How can a small protein hold a surface that mixes aromatic rings, charges and exposed backbone, when every polar group it covers must give up water? That was the problem posed by the strands and loops of a flowering-plant translationally-controlled tumor protein homolog, and the binder was a nanobody. All structures and changes in binding here were computed, never measured. Numbering runs sequentially along each chain, without an antibody scheme.

The target: MLVYQDLLSGDELLSDSFTYKELENGVLWEVEGKWVTQGPVDVDIGANPSAEGGEDESVDDTAVKVVDIVDTFRLQEQPPFDKKSFVSYIKKYIKNLTAVLEPEKADEFKKGVEGATKFLLSKLKDLQFFVGESMKDDASVAFAYYKDGATNSTFLYFSHGLKEIKC

The starting nanobody, our first parent: EVQLVESGGGLVQAGGSLRLSCAASGFTLSNEFAYWYRQAPGKEREWVAAINFNGGITYADSVKGRFTISRDNSKNTVYLQMNSLKPEDTAVYYCNVLAKIKGMRYLEYWGQGTQVTVSS

The two are predicted to dock like this:
Amino acid sequence: MLVYQDLLSGDELLSDSFTYKELENGVLWEVEGKWVTQGPVDVDIGANPSAEGGEDESVDDTAVKVVDIVDTFRLQEQPPFDKKSFVSYIKKYIKNLTAVLEPEKADEFKKGVEGATKFLLSKLKDLQFFVGESMKDDASVAFAYYKDGATNSTFLYFSHGLKEIKC
Amino acid sequence: EVQLVESGGGLVQAGGSLRLSCAASGFTLSNEFAYWYRQAPGKEREWVAAINFNGGITYADSVKGRFTISRDNSKNTVYLQMNSLKPEDTAVYYCNVLAKIKGMRYLEYWGQGTQVTVSS
Repeated sequence: MLVYQDLLSGDELLSDSFTYKELENGVLWEVEGKWVTQGPVDVDIGANPSAEGGEDESVDDTAVKVVDIVDTFRLQEQPPFDKKSFVSYIKKYIKNLTAVLEPEKADEFKKGVEGATKFLLSKLKDLQFFVGESMKDDASVAFAYYKDGATNSTFLYFSHGLKEIKC
Repeated sequence: EVQLVESGGGLVQAGGSLRLSCAASGFTLSNEFAYWYRQAPGKEREWVAAINFNGGITYADSVKGRFTISRDNSKNTVYLQMNSLKPEDTAVYYCNVLAKIKGMRYLEYWGQGTQVTVSS
């Protein structure tokens, strides 16, 4: 079993239980995030259950939905970036990541990151932003959006920010 | 207590229009996921339209250009404007809302459905 750890924060962000596709010459990984049901949640139905004719499905069948990736890795949603703050974040992220990557990987990342950044900017207003459980500043961000016609989300990761850990 | 109540269904001639409403109570529809689904007799329920958490809107291919989903937060209501209706649009239409709670989890609510019948 492989776990993909954020190189900058140490948080676990993904695993080989999730199939990914490569985009932007491998700089971005694309992963489907599926809605999953965790089962009914206790909701406050008061102290007076219905007694008249016994409809037992009243409020007790409220299902809990989560996105599988978010639930599995306890990803934390962040406020959206505007364009200025996103560009600032990306510039800092590129600097921090290239400082810790092996030279060959840093070179690959630098060659492809401009295209990946343009792709993300084109969807900026439609993105959700997630960081790992620790919520460390300047960590890798997982980006999520909904493709046209889809009810499940699409997650995007900078692949070079992920460290493969064999469990 | 959370409730979703659909209304606005009915019988309409092909080419006509209907506007469905889904009134929410017990929570605020500001940044929730809201969906319309439909189910024709003998078929599986199919997704029709969505408003995502950030206000982004998506449609199934079969209704794109004819249906419009919208939300009015002041009335706590989601709408589905259905134009250029076809007999194959005949179905029970359901409102579905994912209401955000702690820990990035969502409570899923369904309405009871409203019948739409499009005659030839």

We began in CDR2 with T58N, and predicted binding improved. Threonine had only brushed the target loop from K147 to A150. Asparagine packed on D148 and hydrogen-bonded to the backbone of K147, G149 and A150, suggesting that its amide suited this exposed main chain. This design became the parent.

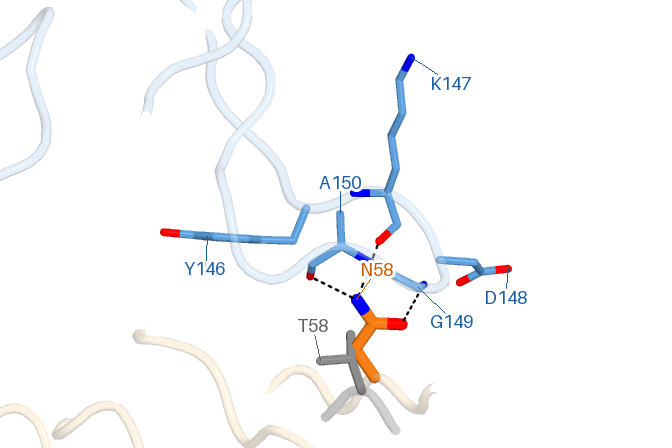
T58N beside target residues Y146 to A150, with the old side chain gray, the new one orange and the target blue. These views use one predicted model apiece and draw its polar contacts as dashes; the description keeps to bonds found in a majority of the models.

With F53S, also in CDR2, predicted affinity stood far below the parent's. The ring had rested on target Q128 and Y146, whereas serine scarcely reached Q128, and binder N54 and N58 each lost a hydrogen bond. Apparently nothing in this parent compensated for the missing ring.

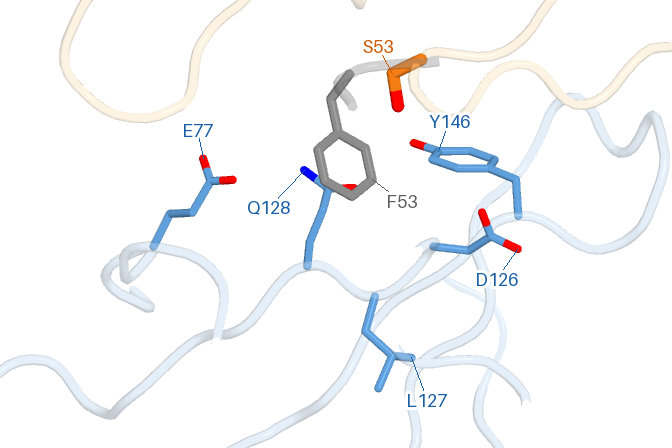
F53S near target D126, L127, Q128 and Y146.

For L98D, Y106E and Y109F together in CDR3, the computed change in binding was a large decrease. L98 and Y106 had packed on target W35, and Y109 on target T62. No reliable pose emerged. Acids beside a tryptophan were plausibly costly, but no mutation could be singled out.

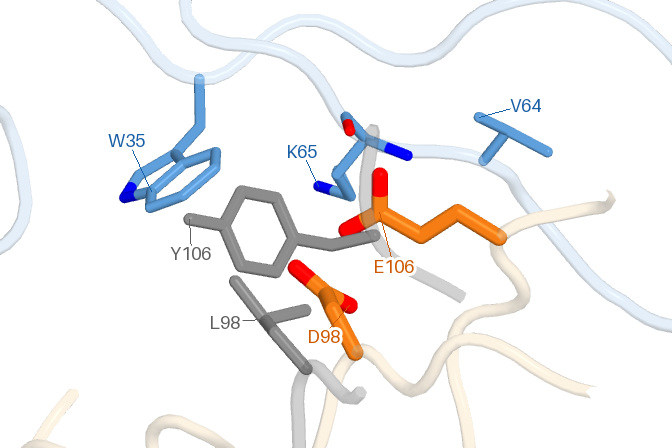
L98D and Y106E, laid onto the parent's pose, near target W35, V64 and K65.

G56T in CDR2 yielded a binder predicted to grip more firmly. Glycine had made no lasting contact, while threonine offered a hydrogen bond to target D126, a natural partner for a hydroxyl. Binder Y35 also gained packing on target T151. We carried this mutation forward.

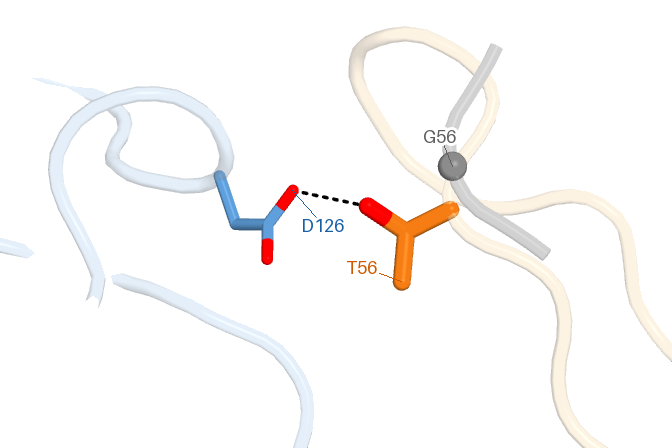
G56T beside target D126.

After M104G in CDR3, modelled binding was essentially unchanged, and the parent stayed. Methionine's packing on target V70, E77 and F130 disappeared. New polar contacts, including a salt bridge from binder R105 to target D71, may have offset the loss.

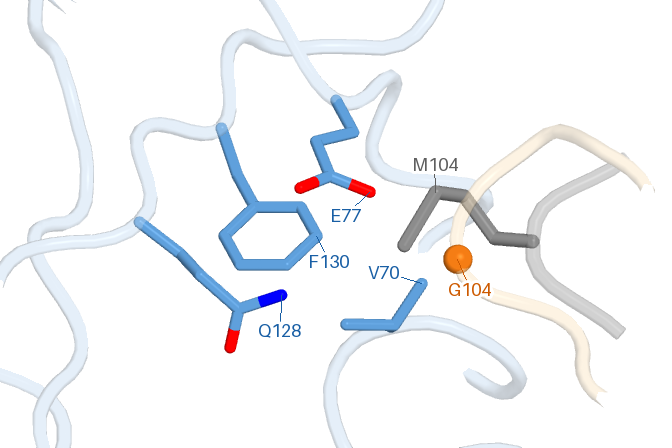
M104G near target V70, E77, Q128 and F130.

Combining F33M in CDR1 with R105Y and Y106R in CDR3 put predicted affinity far below the parent's. All three positions kept their target partners, and Y105 added Q38 and D71. However, binder K100 lost its salt bridge to target E77, and CDR2 lost backbone hydrogen bonds, so the cost may have been indirect.

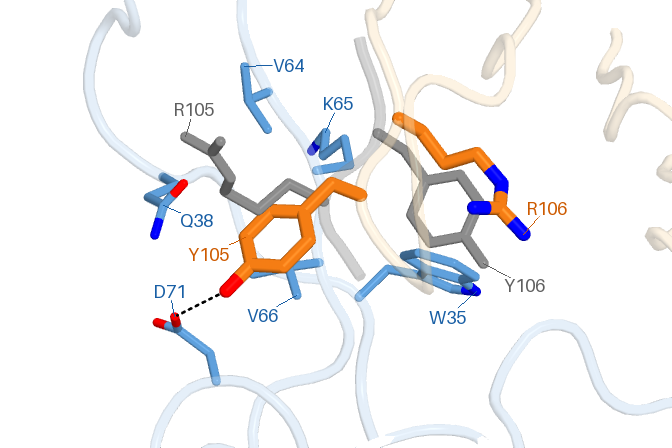
R105Y and Y106R near target W35, Q38, V64, K65, V66 and D71.

For F33N alone, the computed change was a large decrease in binding. Phenylalanine had packed on target W35 and Y146, which asparagine hardly reached. The pose shifted and CDR2 contacts fell away, suggesting that this parent relied on the ring to stay seated.

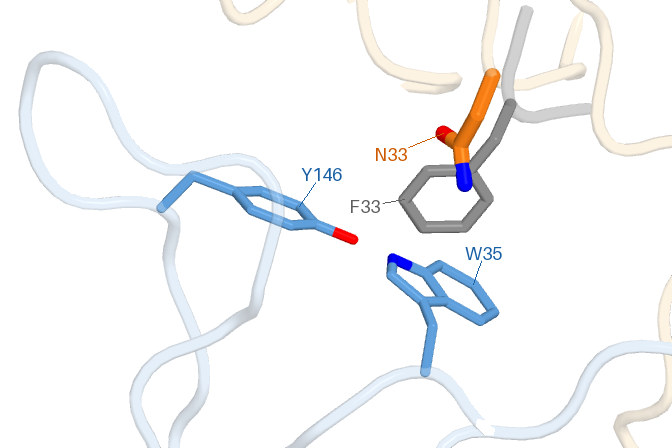
F33N beside target W35 and Y146.

Y106M gave a binder expected to grip far less firmly. Tyrosine had lain against target W35 while its backbone paired with target K65. With methionine, no dependable pose was found; a flexible chain was perhaps a poor substitute for a flat ring.

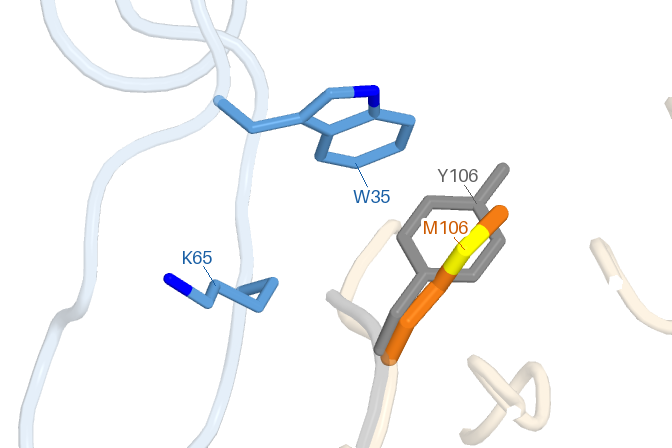
Y106M near target W35 and K65.

After F33L, R105K and Y106W together, predicted binding was reduced. W106 kept the contacts with target W35 and K65, and K105 added a hydrogen bond to target Q38. But L33 no longer reached target Y146, and other contacts were lost, leaving the cause unresolved.

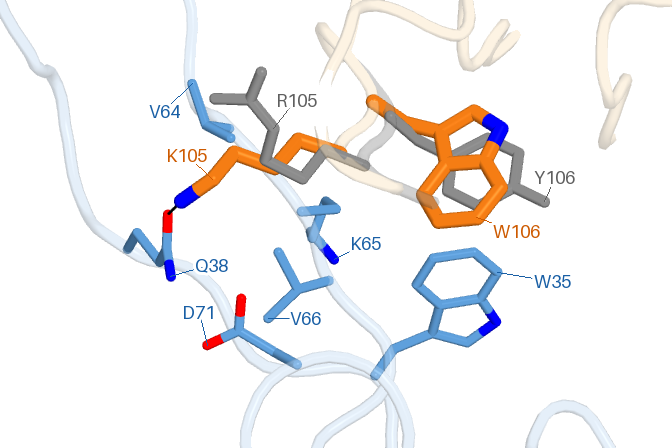
R105K and Y106W near target W35, Q38, V64, K65, V66 and D71.

With E108K in CDR3, modelled affinity stood far below the parent's. Glutamate had paired its backbone with target A63 and formed a salt bridge with target K65. Lysine gave no trustworthy pose, probably because it set one positive charge against another.

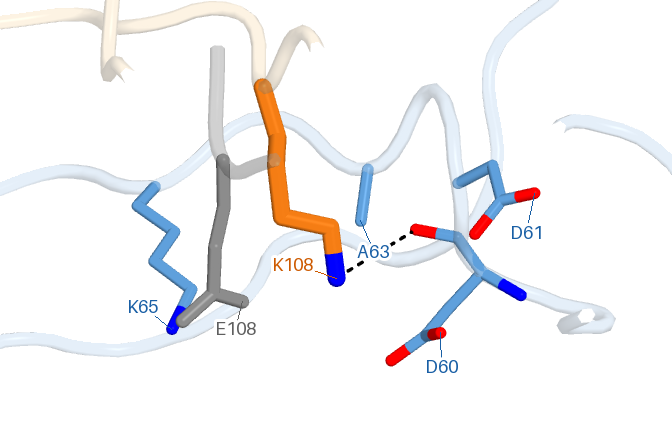
E108K near target D60, D61, A63 and K65.

For N52I in CDR2 with K100Y and L107F in CDR3, the predicted change in binding was a decrease. I52 still packed on target Y146, and F107 added target V64 to T62. Y100, though, gave up the salt bridge to target E77 for no stable contact, one possible cause.

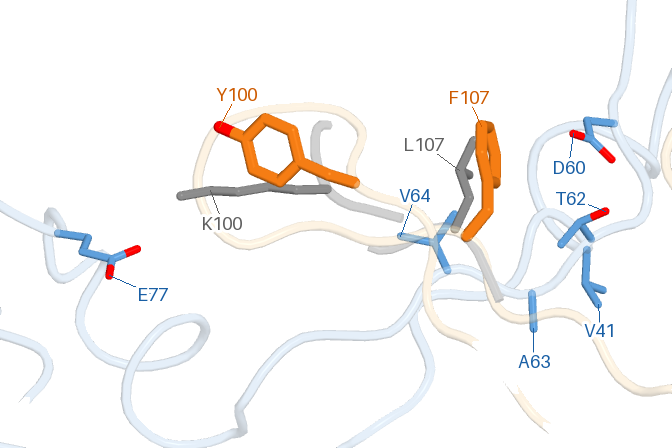
K100Y and L107F near target T62, A63, V64 and E77.

N52F, F53S and M104G together yielded a binder predicted to grip more firmly. S53 and G104 shed packing as before, but F52 touched target T151 as well as Y146, and binder N54 settled against Y146. The new ring may have replaced the one lost next door, although this design did not isolate it. All three mutations entered the parent.

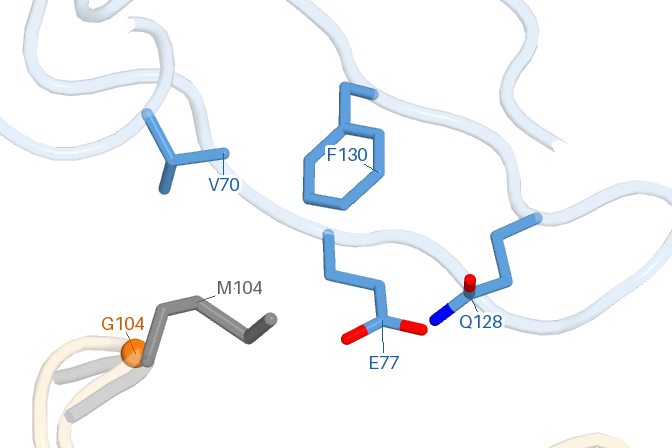
M104G near target V70, E77, Q128 and F130.

After F33M, Y106I and E108A, predicted binding fell sharply, and no convincing pose remained. The design removed two rings from target W35 and the acid from target K65 all at once, so their separate costs were unknown.

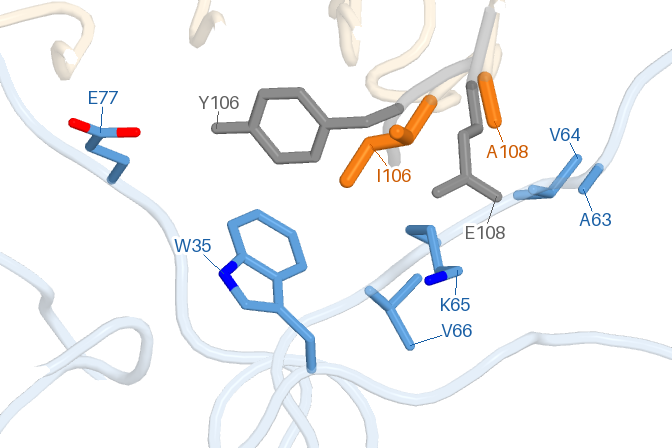
Y106I and E108A, laid onto the parent's pose, near target W35, A63, V64 and K65.

With L107R, computed affinity stood about level with the parent's, and leucine stayed. Arginine packed on target T62 just as leucine had, suggesting that the hydrocarbon part of either side chain would serve.

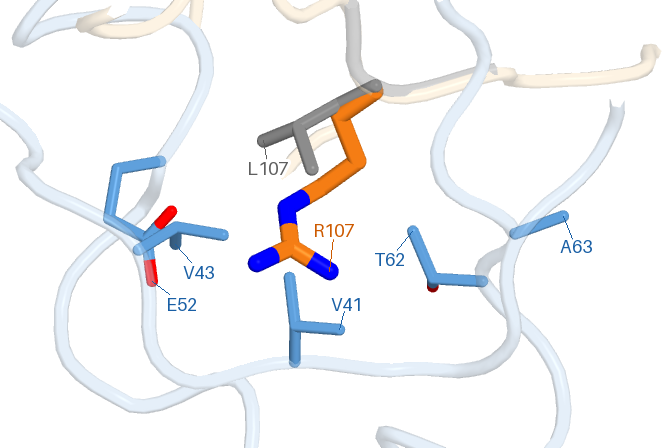
L107R, with the old binder laid onto the new pose, near target V41, V43, T62 and A63.

For F52I, the predicted change was a large decrease in binding. Isoleucine kept target Y146 but lost T151, and binder N54 came off Y146. This single mutation showed that position 52 mattered in this parent, probably because phenylalanine spanned both target residues.

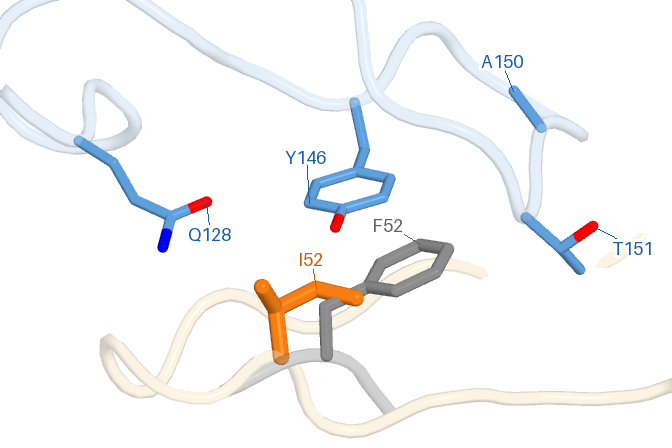
F52I near target Q128, Y146, A150 and T151.

F33N, tried on the current parent, gave a binder expected to grip more firmly. Again asparagine only grazed target W35 and Y146, and binder Y106 gained packing on target K65, but this time no shift in pose was noted. Perhaps F52 now supplied the support, though the contacts did not explain the gain itself. This design became the parent.

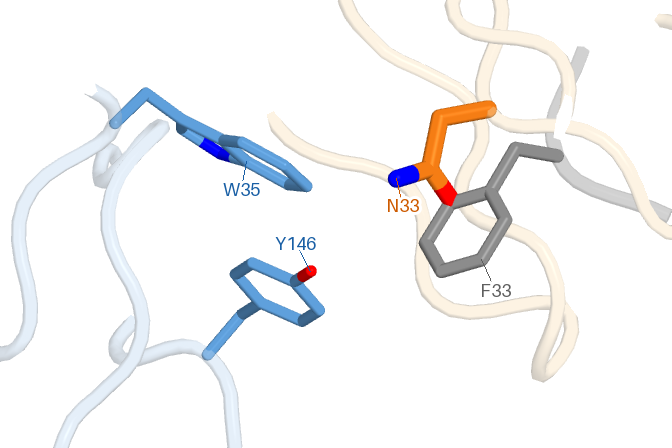
F33N beside target W35 and Y146.

After F52W and Y59V in CDR2, with K100R, modelled binding was greatly reduced. R100 kept the salt bridge to target E77, and position 59 still only skimmed target G149. W52 packed on and hydrogen-bonded to target Y146 but lost T151, a suggestive echo of F52I, though not an isolated test.

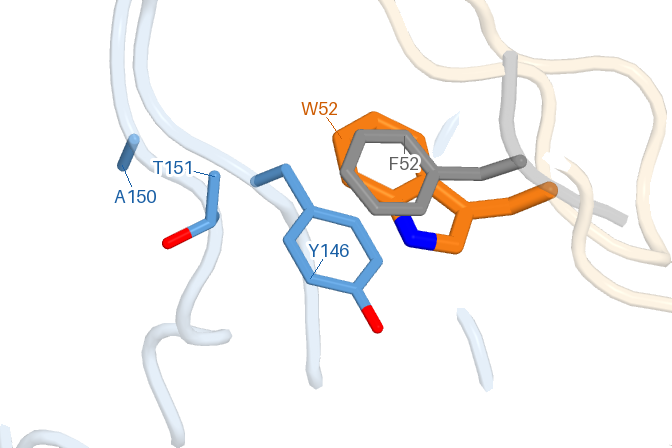
F52W near target Y146, A150 and T151.

With R105Y alone, predicted affinity stood roughly level with the parent's, so arginine stayed. Tyrosine kept the packing on target V64 and V66, and added contact with Q38 and a hydrogen bond to D71. The extra contacts brought no evident benefit.

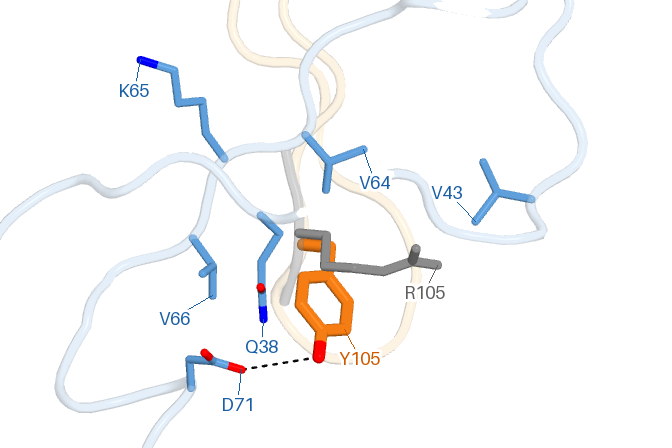
R105Y near target Q38, V64, V66 and D71.

The best design therefore carried F33N, N52F, F53S, G56T, T58N and M104G. It was predicted to bind far better than the start, with a confidently modelled interface.

Its sequence: EVQLVESGGGLVQAGGSLRLSCAASGFTLSNENAYWYRQAPGKEREWVAAIFSNGTINYADSVKGRFTISRDNSKNTVYLQMNSLKPEDTAVYYCNVLAKIKGGRYLEYWGQGTQVTVSS

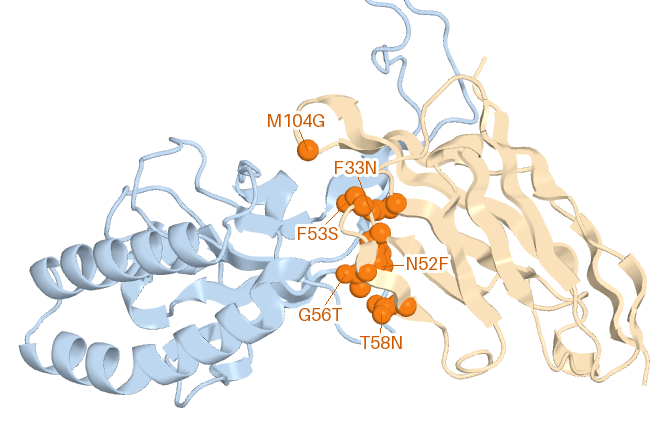
The final complex, with the target pale blue, the binder pale orange and side chains that differ from the start as orange spheres.

So what did this target want? In CDR2, the predictions favored phenylalanine at 52 across target Y146 and T151, and asparagine at 58 against the loop backbone. Threonine at 56 helped when introduced, although its bond to target D126 did not persist in the final model, where binder N54 held that residue's backbone. From the framework, W47 packed on the target loop and K64 paired with target D148.

In CDR3, the predictions favored an aromatic at 106 on target W35, and an acid at 108 facing target K65, with both backbones bonded to the target strand. The final design also kept leucine at 98 on W35 and a positive charge at 100 for target E77, neither tested alone. Positions 104, 105 and 107 tolerated the single mutations tried.

The predictions argued against lysine at 108, methionine at 106 and isoleucine at 52. They also argued against removing the ring at 33 or 53 without support nearby: both losses were accommodated only in designs that carried F52.